# A nanobody against a DUF3291 domain-containing protein

The surface this nanobody covers is a short helix near the C-terminus of its target, a DUF3291 domain-containing protein from Actinomycetota, together with neighbouring loops. The helix presents a tryptophan, small hydrophobic side chains and glutamates, so greasy and acidic patches lie side by side.

Target sequence: MHVAHLNTSRALAPFDHPLMAGFVDSIARVNATADAAPGFVWRLDDDPDDSIADPVLLGDSLLLVNISVWTDVQALRSWVYGDAAHLEIMKRRHEWFEADDSEFTVPTVCWWVAEGHRPSVAEAEWALLHLRAHGPSETAFPLERAHPR

Starting nanobody: QVQLVETGGGLVQAGGSLRLSCAASGRTFSRYVMAWFRQAPGTEREFVALIFSGGNTLYADSVKGRFVISRDNDKNMAYLQMNSLKSEDTAIYYCGALSDSRSILLILNGEPDYWGQGTQVTVSS

Predicted complex (target, then binder):
């Protein structure tokens, strides 16, 4: 089994608004450090040639949709908590995203996937809603409280 | 673009079992969340169960523990195994499909991208 991870937060403005430029200009470089990290498997990319409309999380176009798959929780935690480029973006998150002060409104969710599976936005929504409704479990858990398999 | 055909409906005694099948035609079955809905006379169509291409599932509370949704991506099939059937399970059962790039809230609100024609399930006491 691999671990899937959704990182989401509600942006203060549409992503093409000048307010978001610092985030948008940085995100490709920050994602590249994750994609080169030990244990990285796959990332959901926006395909500009895809005829399907851009994915929208929970019907809210201001929600960031950043989905990735890692070999294990430790690999994911090592990048999330240790990568300098990622930590720099996190220090500035208040410039771009709404505050999230509640444990059950934490902007991440993890869930288990079979090796080779590429999770969808709909699947990430299911995991997020499960975490919010039931708290941490084997089904869906926050990165801070990884639930053993 | 996607056509869905349900089979396996019929008359069954209370406490019995029945398996519904949904055959999907068209491309890229693995890109769809598959779901079952049902509608009894005089009621609105209600969500029963869904399954993602990776096998994760969600059930309505009224069927949890009794019904099992499954899929075979190689054969473009979704299934609903219905056990411990009750008279209140009597309904027309519909297969639905939603592109996995769209919000799961659409299935939960009864708005998948595609519908089948429906198959009647009647549970006699």

All structures here are computed, and every effect on binding comes from calculation rather than experiment. Residues are numbered sequentially along each chain, not by an antibody scheme.

At the start, the binder's CDR2 rests F52 against target A122, E123 and W126, with N56 also on W126. In CDR3, D100 meets target S120, S103 hydrogen-bonds to E125, and I104 lies against A122 and E125, bonding to the latter through its backbone. Binder S101 and L105 reach target loop residues I52 and L58, respectively. Each variant is compared with the parent, the best design up to that point.

## F52Y

Against the parent, F52Y is predicted to bind far worse. The CDR2 phenylalanine sits on target A122, E123 and W126, but with tyrosine the binder has no reliable placement. The added hydroxyl may lack room or a hydrogen-bonding partner there.

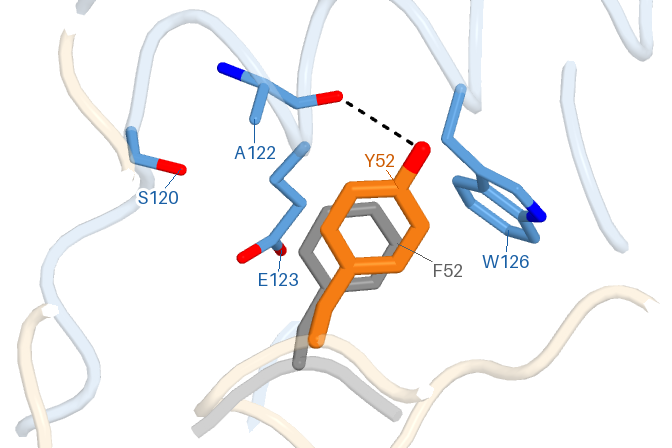
F52Y near target S120, A122, E123 and W126, with the old side chain gray, the new one orange and target residues blue. Only one of the repeated predictions is pictured each time, with dashes for its possible hydrogen bonds; the text follows the consensus of the predictions, so the two can differ.

## N56F

My read on N56F is a large loss in predicted affinity. The CDR2 asparagine lies against target W126, and although a phenyl ring might seem a natural partner for tryptophan, the complex no longer models convincingly. The ring may be too bulky.

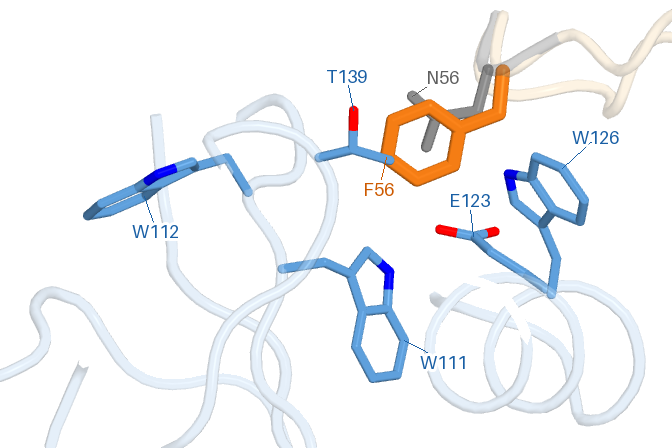
N56F with target W111, W112, E123, W126 and T139.

## N56D

With N56D, binding is expected to fall sharply relative to the parent. Aspartate is nearly the shape of the asparagine on target W126, yet no dependable pose emerges. I suspect the negative charge, which would sit near target E123.

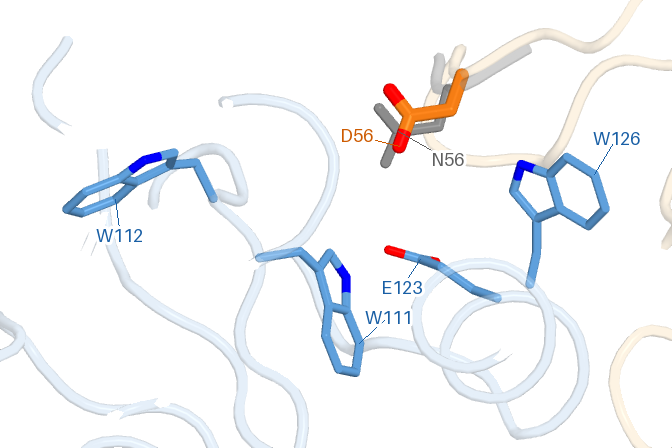
N56D with target W111, W112, E123 and W126.

## L58M

Carrying L58M, the nanobody is predicted to be a stronger binder than the parent. The CDR2 leucine only grazes target W126, whereas methionine packs against it. The longer, flexible side chain plausibly closes a gap, and sulfur sits well against aromatic rings. This variant becomes the parent.

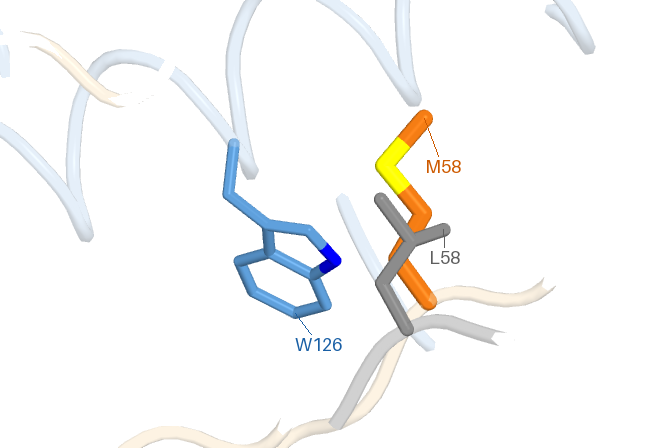
L58M beside target W126.

## F52R and D100Y

Once F52R and D100Y are introduced, the modelled binder becomes much weaker. The parent holds the target helix with F52 and touches target S120 with D100, while the variant cannot be placed with confidence. Either a charge on the packing surface or a bulky ring in CDR3 could be responsible.

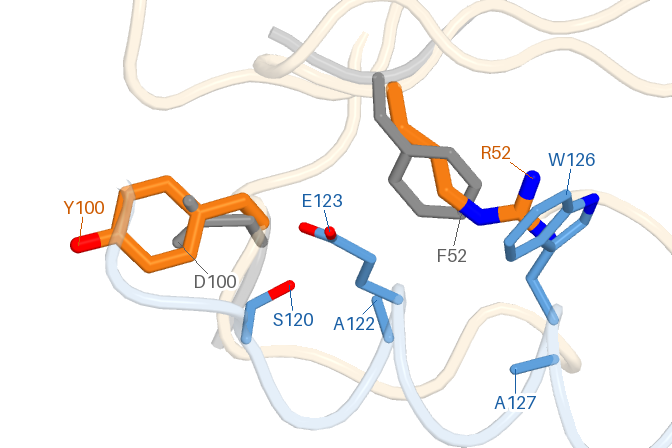
F52R and D100Y, laid onto the parent's pose, with target S120, A122, E123, W126 and A127.

## T57I

Set against the parent, T57I is predicted to be about equivalent. Threonine and isoleucine alike only brush target W126, so the extra hydrophobic bulk in CDR2 seems to find little to cover. Binder N56 gains a hydrogen bond to target E123 without evident benefit, and the parent keeps T57.

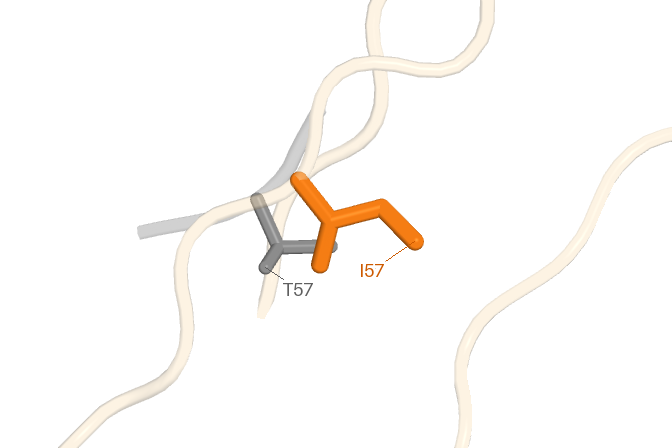
T57I, with no target residue close enough to be drawn.

## F52L and I107L

I read F52L with I107L as a gain in computed affinity. Leucine at binder position 52 gives up target A122 but keeps E123 and W126, and binder I104 now also reaches W126 and L129. Position 107 in CDR3 has no persistent target contact with either side chain. The smaller L52 may let the helix settle closer to CDR3, though an indirect effect of L107 is possible. Both replacements are carried forward.

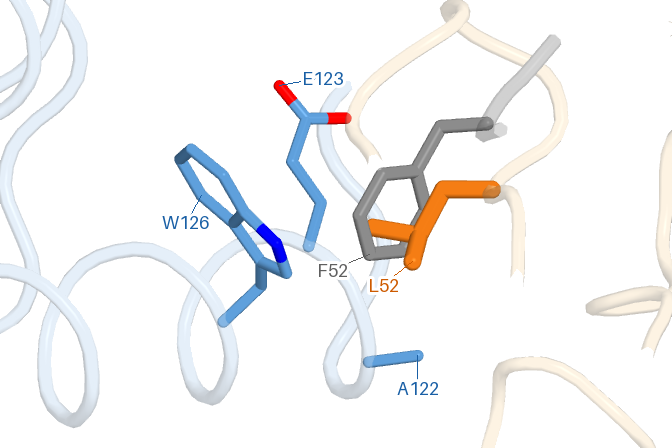
F52L with target A122, E123 and W126.

## N56A and S103N

For the variant with N56A and S103N, binding is expected to drop far below the parent's. There, N56 touches target W126, while S103 lies against target L58 and hydrogen-bonds to E125. The variant yields no trustworthy arrangement. Alanine may leave a gap, or asparagine may crowd the serine's site, and the two effects cannot be separated.

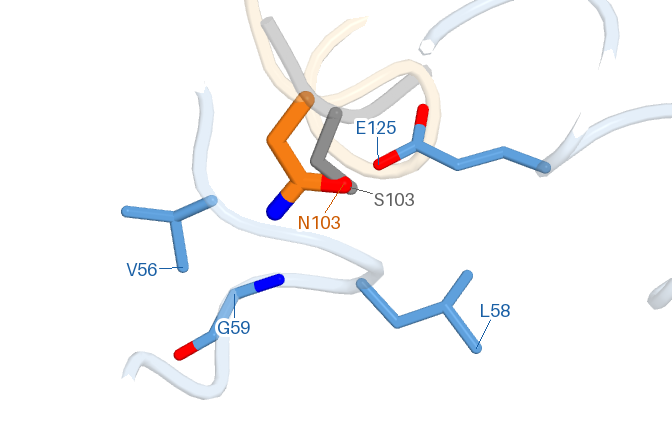
S103N with target V56, L58, G59 and E125.

## G54T

With G54T, the nanobody is predicted to be a stronger binder than the parent. The CDR2 glycine makes no lasting contact, whereas threonine packs against target E123. A small, partly polar side chain seems suited to covering a glutamate, and it may also stiffen the loop. This is the new parent.

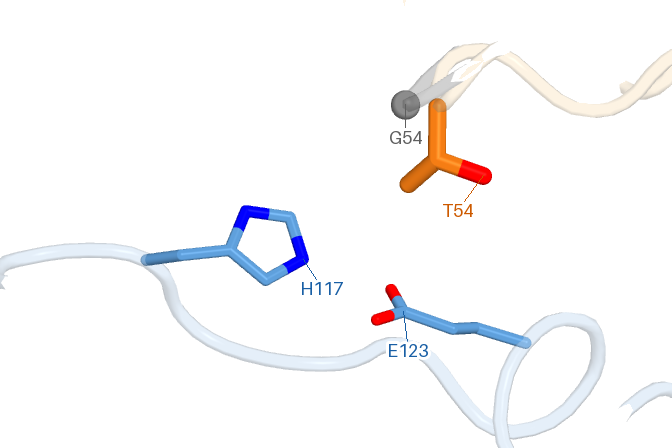
G54T with target H117 and E123.

## L52M and T54I

Introducing L52M and T54I makes for a much weaker binder in the prediction. Methionine keeps leucine's contacts with target E123 and W126 and adds A122, while isoleucine keeps E123 and adds H117. These extra contacts do not explain the loss. Methionine's reach or the removal of threonine's hydroxyl could each contribute, and neither replacement is retained.

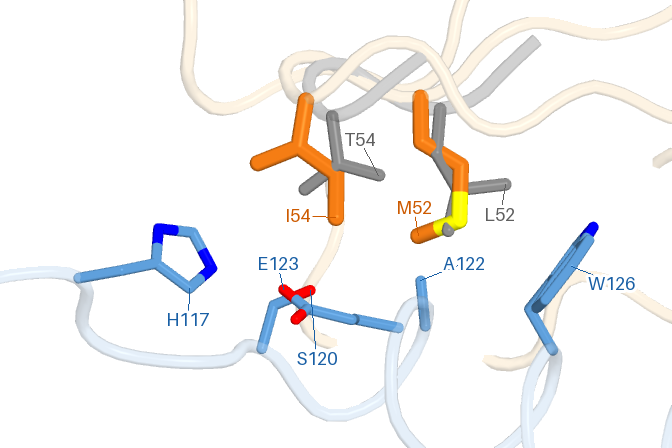
L52M and T54I with target H117, S120, A122, E123 and W126.

## L52R

Compared with the parent, L52R is computed to be far worse. Leucine packs on target E123 and W126, and arginine leaves the binding mode unresolved. Despite the nearby glutamates, the site appears to need compact nonpolar packing rather than a salt bridge. This also suggests that arginine alone could account for the loss with F52R and D100Y.

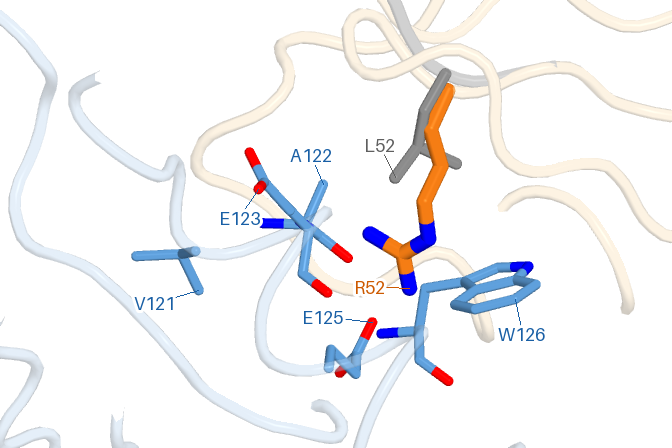
L52R, laid onto the parent's pose, with target V121, A122, E123, E125 and W126.

## R31E

My reading of R31E is that it makes no real difference to predicted affinity. The CDR1 arginine just skims target I52, and glutamate has no stable contact. Tolerance of a charge reversal suggests a peripheral position. R31 stays.

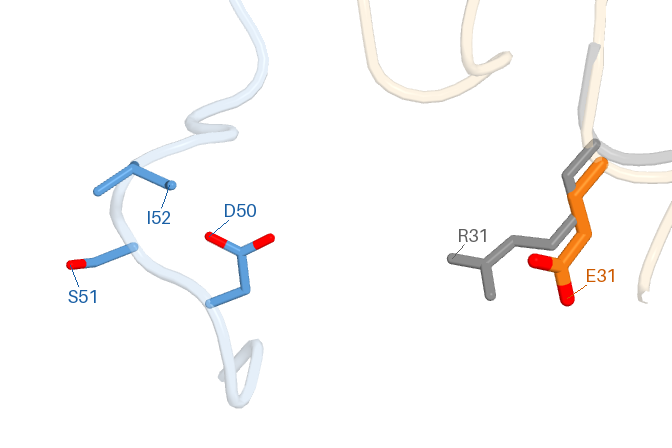
R31E with target D50, S51 and I52.

## L52P

Once L52P is in place, binding is expected to decrease steeply from the parent's. Where leucine covers target E123 and W126, proline gives no credible docked structure. It is shorter and lacks a backbone NH, so it could both forfeit packing and distort CDR2.

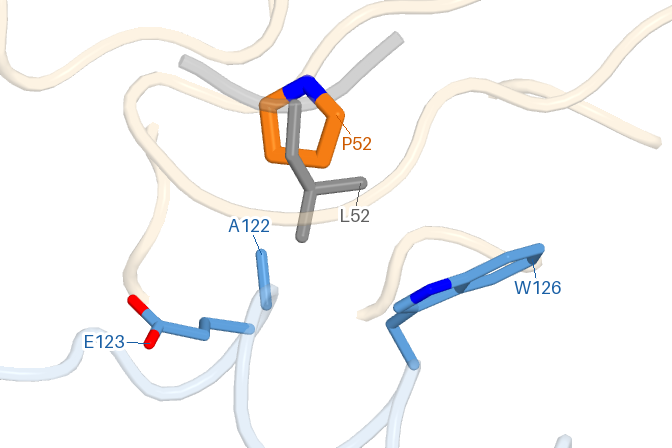
L52P with target A122, E123 and W126.

## L52F and T54G

Carrying L52F and T54G, the design is expected to be a much weaker binder than the parent. Both restore starting residues. Phenylalanine regains target A122 alongside E123 and W126, while glycine loses E123 and only glances off H117. Binder M58 also loses target L129, and I104 loses W126. Since L107 is still present, it evidently cannot sustain that packing alone, and the parent keeps L52 and T54.

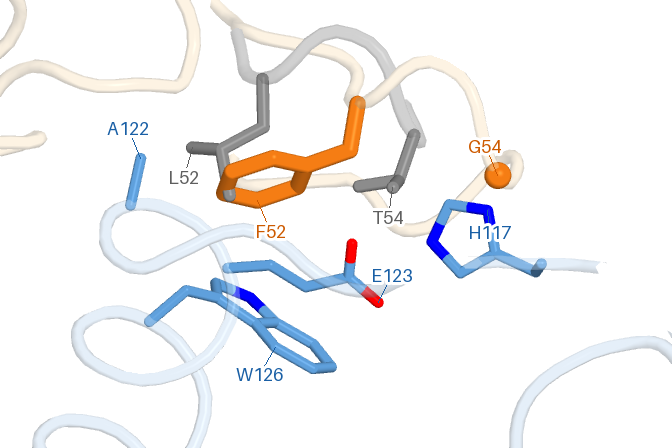
L52F and T54G with target H117, A122, E123 and W126.

## N56E and D100P

With N56E and D100P introduced, the binder is modelled as far weaker. Glutamate still touches target W126 and proline still touches S120, but position 100's backbone hydrogen bond moves from the backbone of target A122 to that of V121. Binder R31 gains hydrogen bonds to the backbone of target R118 and P119, and binder R102 reaches target I52.

Meanwhile, binder T57 loses its backbone hydrogen bond to target W126, M58 loses L129, and I104 loses W126. The binder seems to shift, trading its hold on the helix for peripheral contacts, and either replacement could drive that.

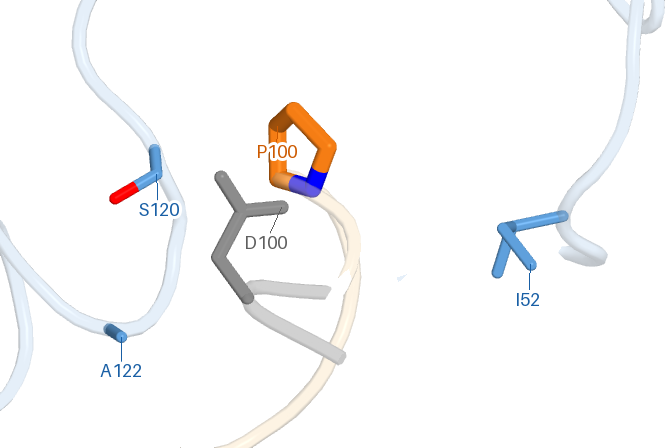
D100P with target I52, S120 and A122.

## D100N

Relative to the parent, D100N is predicted to bind far worse. Asparagine preserves both the packing on target S120 and the backbone hydrogen bond with A122, so the contacts offer no explanation. One possibility is that aspartate's charge complements the positive, N-terminal end of the helix, an interaction that tyrosine and proline would also lose. D100 stays.

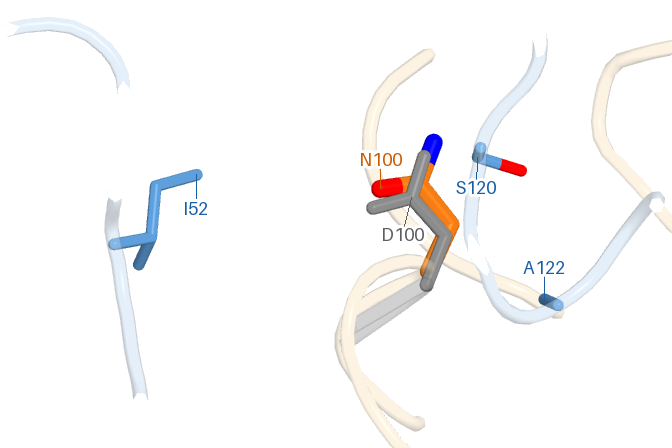
D100N with target I52, S120 and A122.

## The best design and what this target wants

The best design is the G54T variant, which also carries L58M, F52L and I107L. It is predicted to bind far better than the starting nanobody, with a confidently modelled interface.

Final nanobody: QVQLVETGGGLVQAGGSLRLSCAASGRTFSRYVMAWFRQAPGTEREFVALILSTGNTMYADSVKGRFVISRDNDKNMAYLQMNSLKSEDTAIYYCGALSDSRSILLLLNGEPDYWGQGTQVTVSS

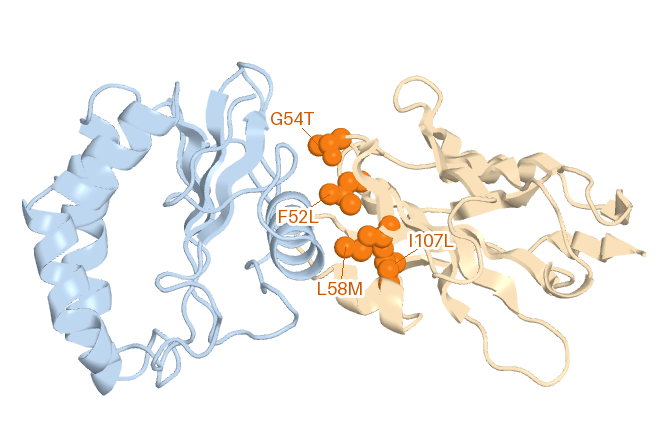
The whole final complex, with the target pale blue, the binder pale orange and side chains that differ from the start as orange spheres.

The predictions favor close, moderately sized packing around target W126, supplied by binder L52, N56, M58 and I104, with M58 and I104 extending to target L129. They favor leucine at binder position 52, though it arrives together with L107, a neutral amide at 56, flexible methionine at 58, and threonine at 54 against target E123.

The best model also keeps aspartate at binder position 100 by the start of the helix, hydrogen bonds from S103 and the I104 backbone to target E125, and one from the T57 backbone to W126. Binder S101 and L105 cover the neighbouring target loop but are never varied, while positions 31 and 57 each tolerate the replacement tried.

The predictions argue against tyrosine, arginine or proline at binder position 52, phenylalanine or aspartate at 56, and even asparagine at 100. They give no reason to chase the target's glutamates with arginine at 52, or to accept new peripheral contacts at the expense of the packing on W126.